Reading the interface of a minibinder against ImmR

The starting design is a 66-residue helical minibinder that rests its third and fourth helices against the HTH-type transcriptional regulator ImmR from Clostridium. All structures and changes in binding described here come from computation, and none is an experimental observation.

Target sequence: MLFHERLKGLREDKDLTQQEVAEALHIERNTLSGYEIGYREPNLDMLVKIADYFDTTLDYLLCRTSLKVSFSKLYKKNKNE

Starting binder sequence: MSDYELLREAFFEVLGEVDEEVIASAMRRSRDNGSGFRAASLALDELGLSDDDYDEVLTRFVVANQ

Predicted complex (target, then binder):
């Protein structure tokens, strides 16, 4: 599993178009397409924005795990620490 | 091959036809500060393609440009 495949899957799982996601991220559609076809890699700030937008972890987004968890739910459960 | 010719070939391979004025117009509008990738994307925006067809044309263009 590669990052660009994981990103495309996240968008498609929510039934969103490239235009809708690009607008939410404040990037051009061609930039998002470049990420999804493997032509471009987002920088670290953009990776965080993408993970936040999809409410997922960077570990999932970067294919270090197959465990798909909600970041906000995970963080909320642990905030009493 | 020029970026124009590469894009024309990618359009034909995916869509089976080519609107050369759409390509030429997109090349003029891109301001050429970007890559041919941006010019290609502007041409594709005119056509109302599915995201999959959009990405397929761009993928073929990128591969051919390498």
């Amino acid at each position: 599993m590669l990052f660009h495949e994981r990103l495309k899957g996240l968008r498609e799982d929510k039934d969103l178009t490239q235009q809708e996601v690009a607008e939410a991220l404040h990037i051009e559609r061609n930039t998002l397409s470049g990420y999804e076809i493997g032509y471009r890699e987002p920088n670290l700030d953009m990776l965080v924005k993408i993970a936040d937008y999809f409410d997922t972890t960077l570990d999932y987004l970067l294919c270090r795990t197959s465990l798909k968890v909600s970041f906000s739910k995970l963080y909320k459960k642990n905030k009493n620490e | 091959m020029s970026d124009y010719e590469l894009l024309r070939e990618a359009f034909f391979e995916v869509l089976g036809e080519v609107d050369e004025e759409v390509i030429a117009s997109a090349m003029r509008r891109s301001r050429d500060n970007g890559s041919g990738f941006r010019a290609a994307s502007l041409a594709l925006d005119e056509l109302g393609l599915s995201d999959d067809d959009y990405d397929e044309v761009l993928t073929r263009f990128v591969v051919a440009n390498q």

On the binder's third helix, Phe37 lies against the target's Asn30, Gly34, Ile37 and Tyr39, and Ser41 touches the same Asn30. Arg38 forms a salt bridge with the target's Glu28, and Asp45 forms one with the target's Arg29.

On the binder's fourth helix, Asp51 pairs with the target's Arg11 and Arg29 and hydrogen bonds to the backbone of its Gln18. Asp52 pairs with the target's Lys8, while Tyr54 leans on the target's Arg29 and Ser33. Asp55 hydrogen bonds to the target's Gln18 and Ser33, and Val62 meets the target's Tyr39.

Every substitution below is made in the binder. Each variant is built on and compared with the best design so far, called the parent.

What happens when Asp55, on the fourth helix, is changed to Trp? Predicted affinity falls sharply. The aspartate hydrogen bonds to the target's Gln18 and Ser33 and rests against its Ile37, whereas the tryptophan variant cannot be placed on the target with confidence. A large indole probably lacks both the room and the geometry to stand in for a short polar side chain here.

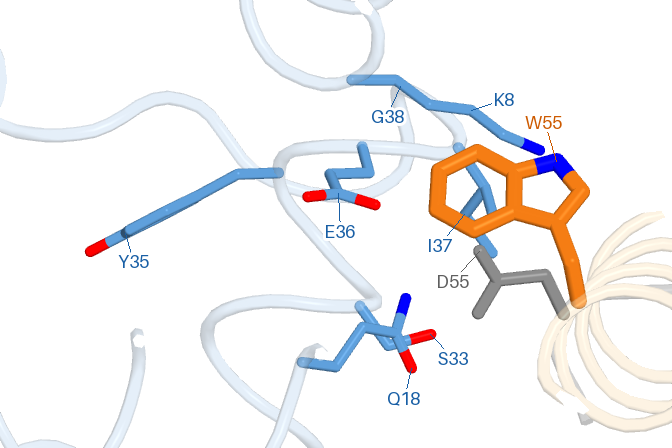
Asp55 to Trp, laid onto the parent's pose near the target's Gln18, Ser33, Glu36 and Ile37, with the old side chain gray, the new one orange and target residues blue. Each close-up shows one of several predicted models, with close polar atoms joined by dashes; some don't hold up in repeat predictions, and the text doesn't count them.

How does the binder fare with Phe37 to Tyr and Tyr54 to Gln together? It is predicted to bind more weakly. In the parent, Phe37 covers the target's patch from Asn30 to Tyr39, and Tyr54 lies on the target's Arg29 and Ser33. The variant has no reliable modelled position. One substitution adds a hydroxyl to a packed ring and the other removes a ring altogether, so either or both could be responsible.

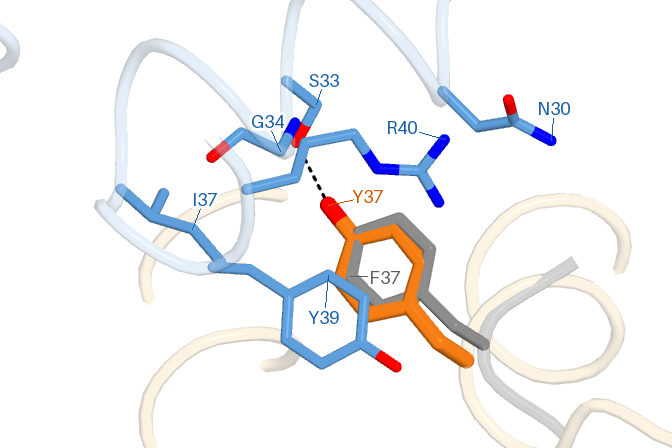
Phe37 to Tyr, with the target's Asn30, Gly34, Ile37 and Tyr39.

What about Phe37 to Ile by itself? This brings a large predicted loss. The phenyl ring's contacts with the target's Asn30, Gly34, Ile37 and Tyr39 give way to an uncertain placement of the whole binder. Isoleucine is also hydrophobic, but it is shorter and branches near the backbone, which suggests that this patch needs the reach and flat face of a ring.

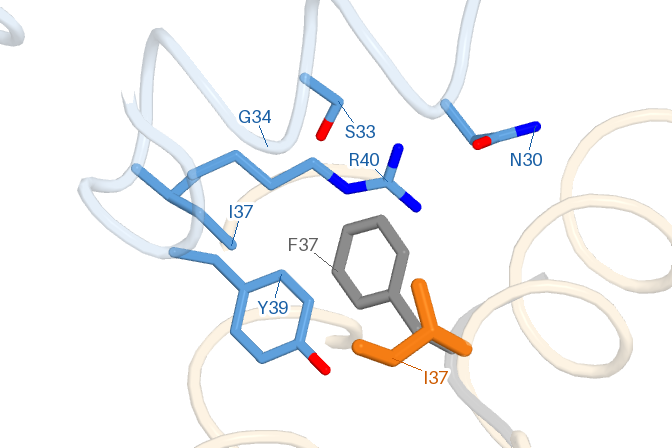
Phe37 to Ile, laid onto the parent's pose beside the target's Asn30, Gly34, Ile37 and Tyr39.

Suppose Phe37 to Leu is paired with Ser50 to Lys: what follows? The variant is far less likely to bind, by the model. It yields no trustworthy arrangement of the complex. Leucine may cover the ring's patch poorly, and Ser50, a loop residue that only grazes the target's Arg29, becomes a positive charge near that arginine. The effects of these substitutions cannot be separated.

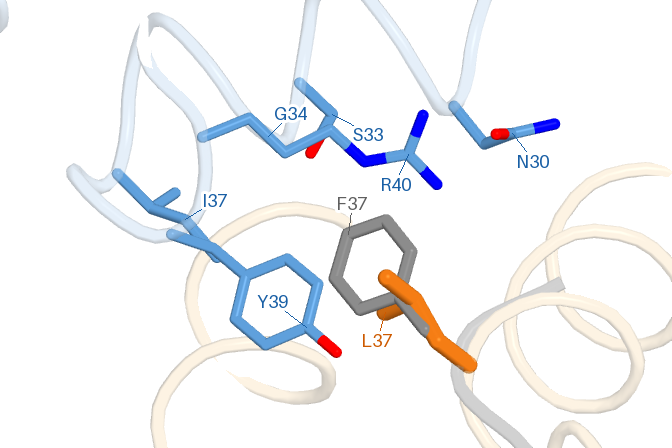
Phe37 to Leu, laid onto the parent's pose with the target's Asn30, Gly34, Ile37 and Tyr39.

What does Ser41 to Ile do on the third helix? Predicted affinity drops steeply. The serine sits against the target's Asn30, and with isoleucine the model no longer settles on a binding position. A plausible reading is that the space beside this polar amide suits a small hydroxyl better than a branched hydrocarbon.

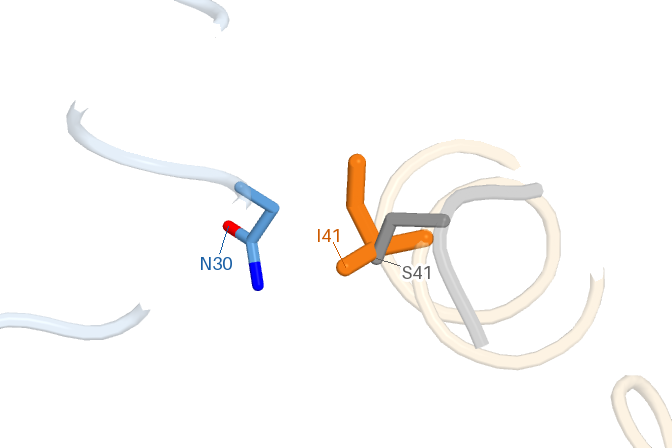
Ser41 to Ile, laid onto the parent's pose next to the target's Asn30.

How does Asp55 to Asn compare with the parent? It is predicted to bind more tightly, and it becomes the new parent. Asparagine keeps the hydrogen bonds to the target's Gln18 and Ser33 and the contact with its Ile37. Where the aspartate held a negative charge close to the target's Glu36, the neutral amide now hydrogen bonds to that glutamate. The binder's Asp51 also settles against the target's Arg11. The likely lesson is that a side chain of nearly the same shape can turn a repulsion into an attraction while keeping its other partners.

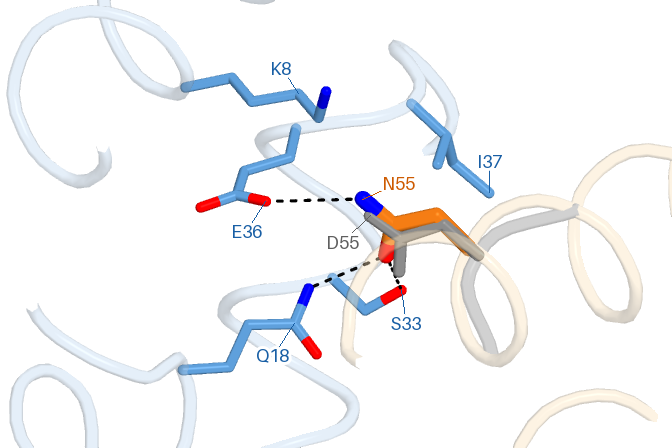
Asp55 to Asn, among the target's Gln18, Ser33, Glu36 and Ile37.

With Asn55 in place, what is the effect of Asp45 to Leu? The result is a large predicted loss. This third-helix aspartate forms a salt bridge with the target's Arg29, and the leucine variant has no dependable pose. Leucine cannot complement the arginine's charge, and it may also be poorly suited to such polar surroundings.

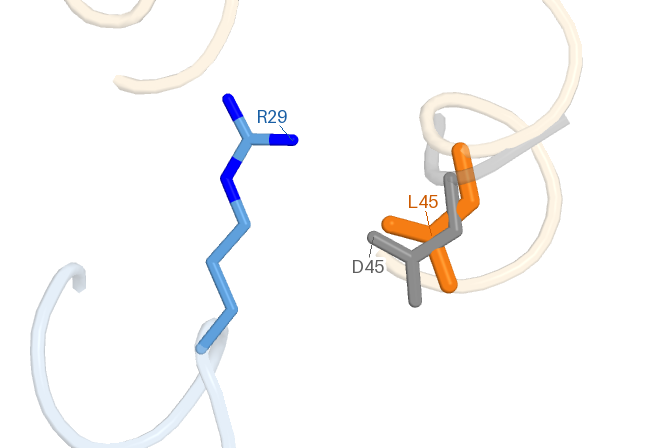
Asp45 to Leu, with the target's Arg29.

What comes of Tyr54 to Ala? The binder is predicted to bind much more weakly. The tyrosine lies against the target's Arg29 and Ser33, while the alanine variant's position is uncertain. A methyl group probably leaves that surface uncovered. The earlier variant carrying Gln54 is consistent with a need for the ring, though it had another substitution too.

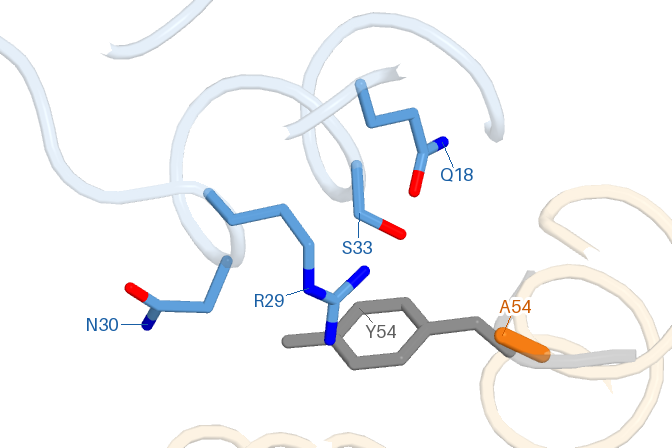
Tyr54 to Ala, near the target's Gln18, Arg29, Asn30 and Ser33.

How does the model respond to Asp51 to Lys? Predicted affinity falls a long way. The aspartate bridges the target's Arg11 and Arg29 and accepts a hydrogen bond from the backbone of its Gln18. With lysine, no confident complex emerges. Reversing the charge presumably replaces attraction to those arginines with repulsion, and lysine's ammonium group cannot accept the backbone hydrogen bond.

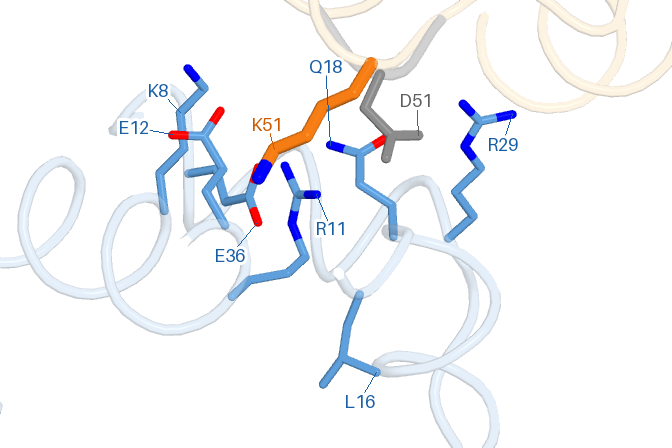
Asp51 to Lys, laid onto the parent's pose by the target's Arg11, Gln18 and Arg29.

And next door, what does Asp52 to Gln do? Predicted affinity is essentially unchanged, so the parent stays. The aspartate pairs with the target's Lys8 but also lies near its negatively charged Glu12, whereas glutamine makes no lasting contact with the target. Losing an attraction and a repulsion together may roughly cancel out.

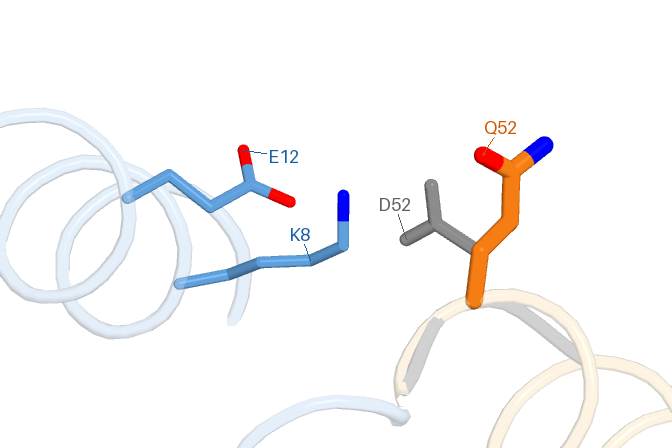
Asp52 to Gln, with the target's Lys8 and Glu12.

What is the outcome of Arg38 to Tyr on the third helix? It gives a predicted gain and is carried forward. The arginine's salt bridge to the target's Glu28 disappears, and the tyrosine only brushes the target's Asn30. The binder's Phe37 also loses contact with the target's Ile37. These contacts do not explain the improvement, but they do suggest that the salt bridge is dispensable.

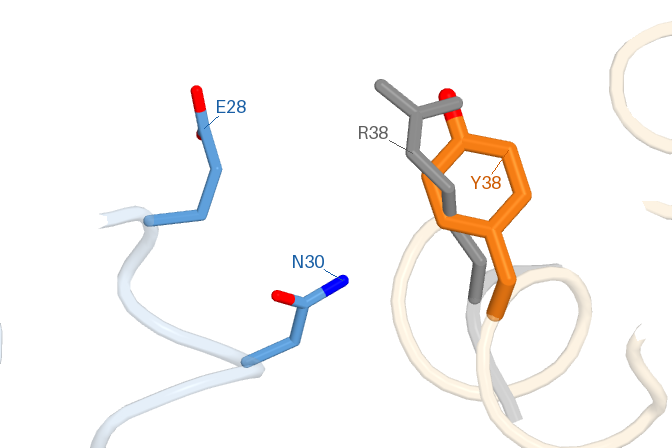
Arg38 to Tyr, beside the target's Glu28 and Asn30.

What happens with Glu9 to Arg and Phe11 to Met, both on the first helix? The variant is more likely to bind, by the model, and both substitutions join the parent. Neither position has a persistent contact with the target before or after. An indirect effect through the binder's own packing or charge is possible, but the interface offers no explanation, and neither substitution can be credited alone.

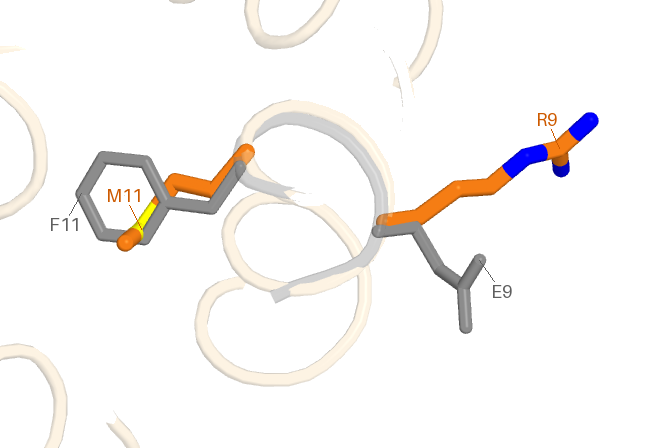
Glu9 to Arg and Phe11 to Met, with no target residue near enough to be drawn.

How do Leu49 to Val and Asp51 to Glu fare together? They bring a large predicted loss. In the current parent, the backbone of Leu49, in a loop, hydrogen bonds to the target's Arg29, which valine hardly touches. Glu51 still reaches the target's Thr17, Gln18 and Arg29, but it loses the aspartate's salt bridge and packing with the target's Arg11. Side-chain length may matter as well as charge, although the loop substitution could equally be responsible.

The binder's Asp45 also regains its salt bridge to the target's Arg29, which the parent by now lacks. That bridge alone may therefore not account for the earlier result with Leu45.

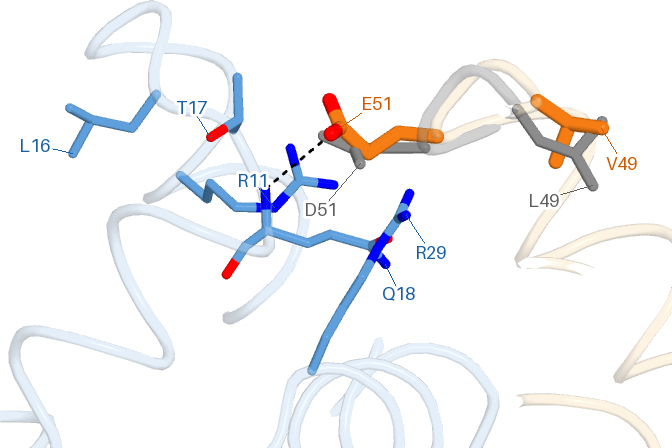
Asp51 to Glu and Leu49 to Val, with the target's Arg11, Thr17, Gln18 and Arg29.

Where does Asn55 to Leu lead? The variant is predicted to bind far more weakly. Leucine touches the target's Lys8, Gln18, Ser33 and Ile37, but it cannot make asparagine's hydrogen bonds to the target's Gln18, Ser33 and Glu36. The binder's Leu49 loses its backbone hydrogen bond and Asp51 packs less closely, even as the Asp45 salt bridge returns. Taken with the tryptophan result, this suggests that filling the site is no substitute for satisfying its polar groups.

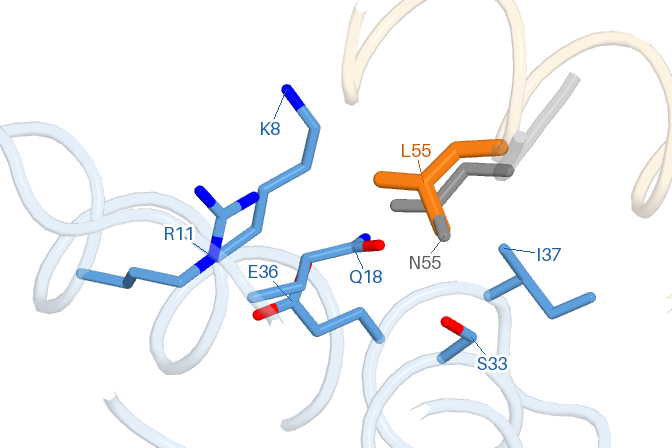
Asn55 to Leu, among the target's Lys8, Gln18, Ser33, Glu36 and Ile37.

What about Ser41 to Asp? Predicted affinity falls heavily. In this parent the serine hydrogen bonds to the target's Asn30, while aspartate touches it without that bond. Again the binder's Asp45 recovers its bridge to the target's Arg29 and Leu49 loses its hydrogen bond there. Since both a hydrophobic and an acidic replacement fare badly, serine's small size and hydroxyl are probably what suit this spot.

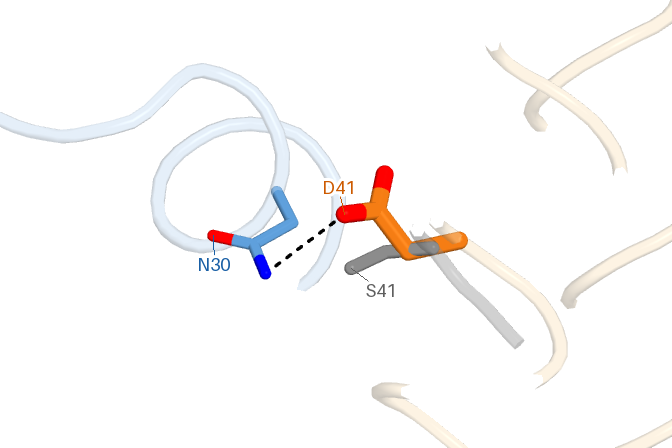
Ser41 to Asp, with the target's Asn30.

What results from combining Phe37 to Ile with Leu58 to Ile? The binder is much less likely to bind, by the model. At position 37, isoleucine keeps contact with the target's Tyr39 but loses the ring's contact with its Asn30. On the fourth helix, Leu58 only skims the target's Ser33 and Ile37, whereas isoleucine presses against the latter. The binder's Tyr54 also comes to touch the target's Asn30. Phe37 to Ile caused a large predicted loss by itself earlier, so it is the likelier cause here.

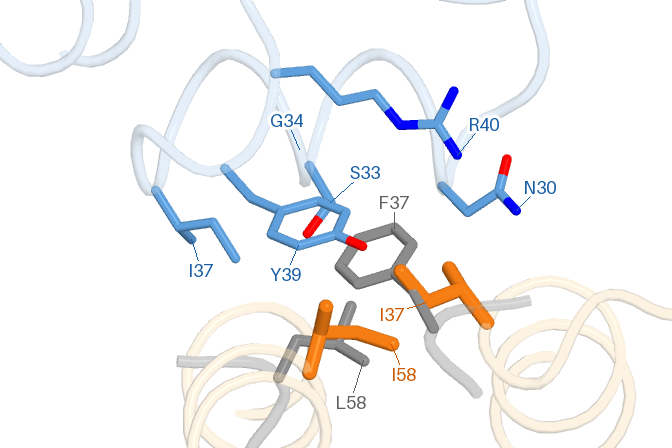
Phe37 to Ile and Leu58 to Ile, with the target's Asn30, Ser33, Ile37 and Tyr39.

The best design overall carries Asp55 to Asn, Arg38 to Tyr, Glu9 to Arg and Phe11 to Met. It is predicted to bind far more tightly than the starting design, and its interface is modelled with confidence.

Final binder sequence: MSDYELLRRAMFEVLGEVDEEVIASAMRRSRDNGSGFYAASLALDELGLSDDDYNEVLTRFVVANQ

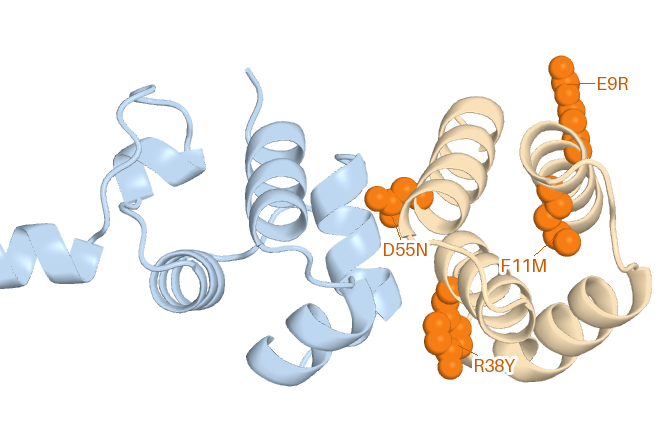
The whole final complex, with the target pale blue, the binder pale orange and the side chains that differ from the start shown as orange spheres.

Against ImmR, the predictions favor a binder with Asp51 between the target's Arg11 and Arg29, and a compact neutral amide at position 55 to hydrogen bond with the target's Gln18, Ser33 and Glu36. They favor rings at binder positions 37 and 54, with phenylalanine on the target's Asn30 and Tyr39 and tyrosine on its Arg29 and Ser33. A small serine at position 41 suits the target's Asn30, and Asp45 is worth keeping although its salt bridge comes and goes. The binder's Leu49 backbone and Val62 complete the modelled interface, while its charges at positions 38 and 52 appear dispensable. The predictions disfavor a positive charge at binder position 51, hydrophobic replacements at 41, 45 or 55, an acid at 41, and trading either ring for a smaller aliphatic side chain.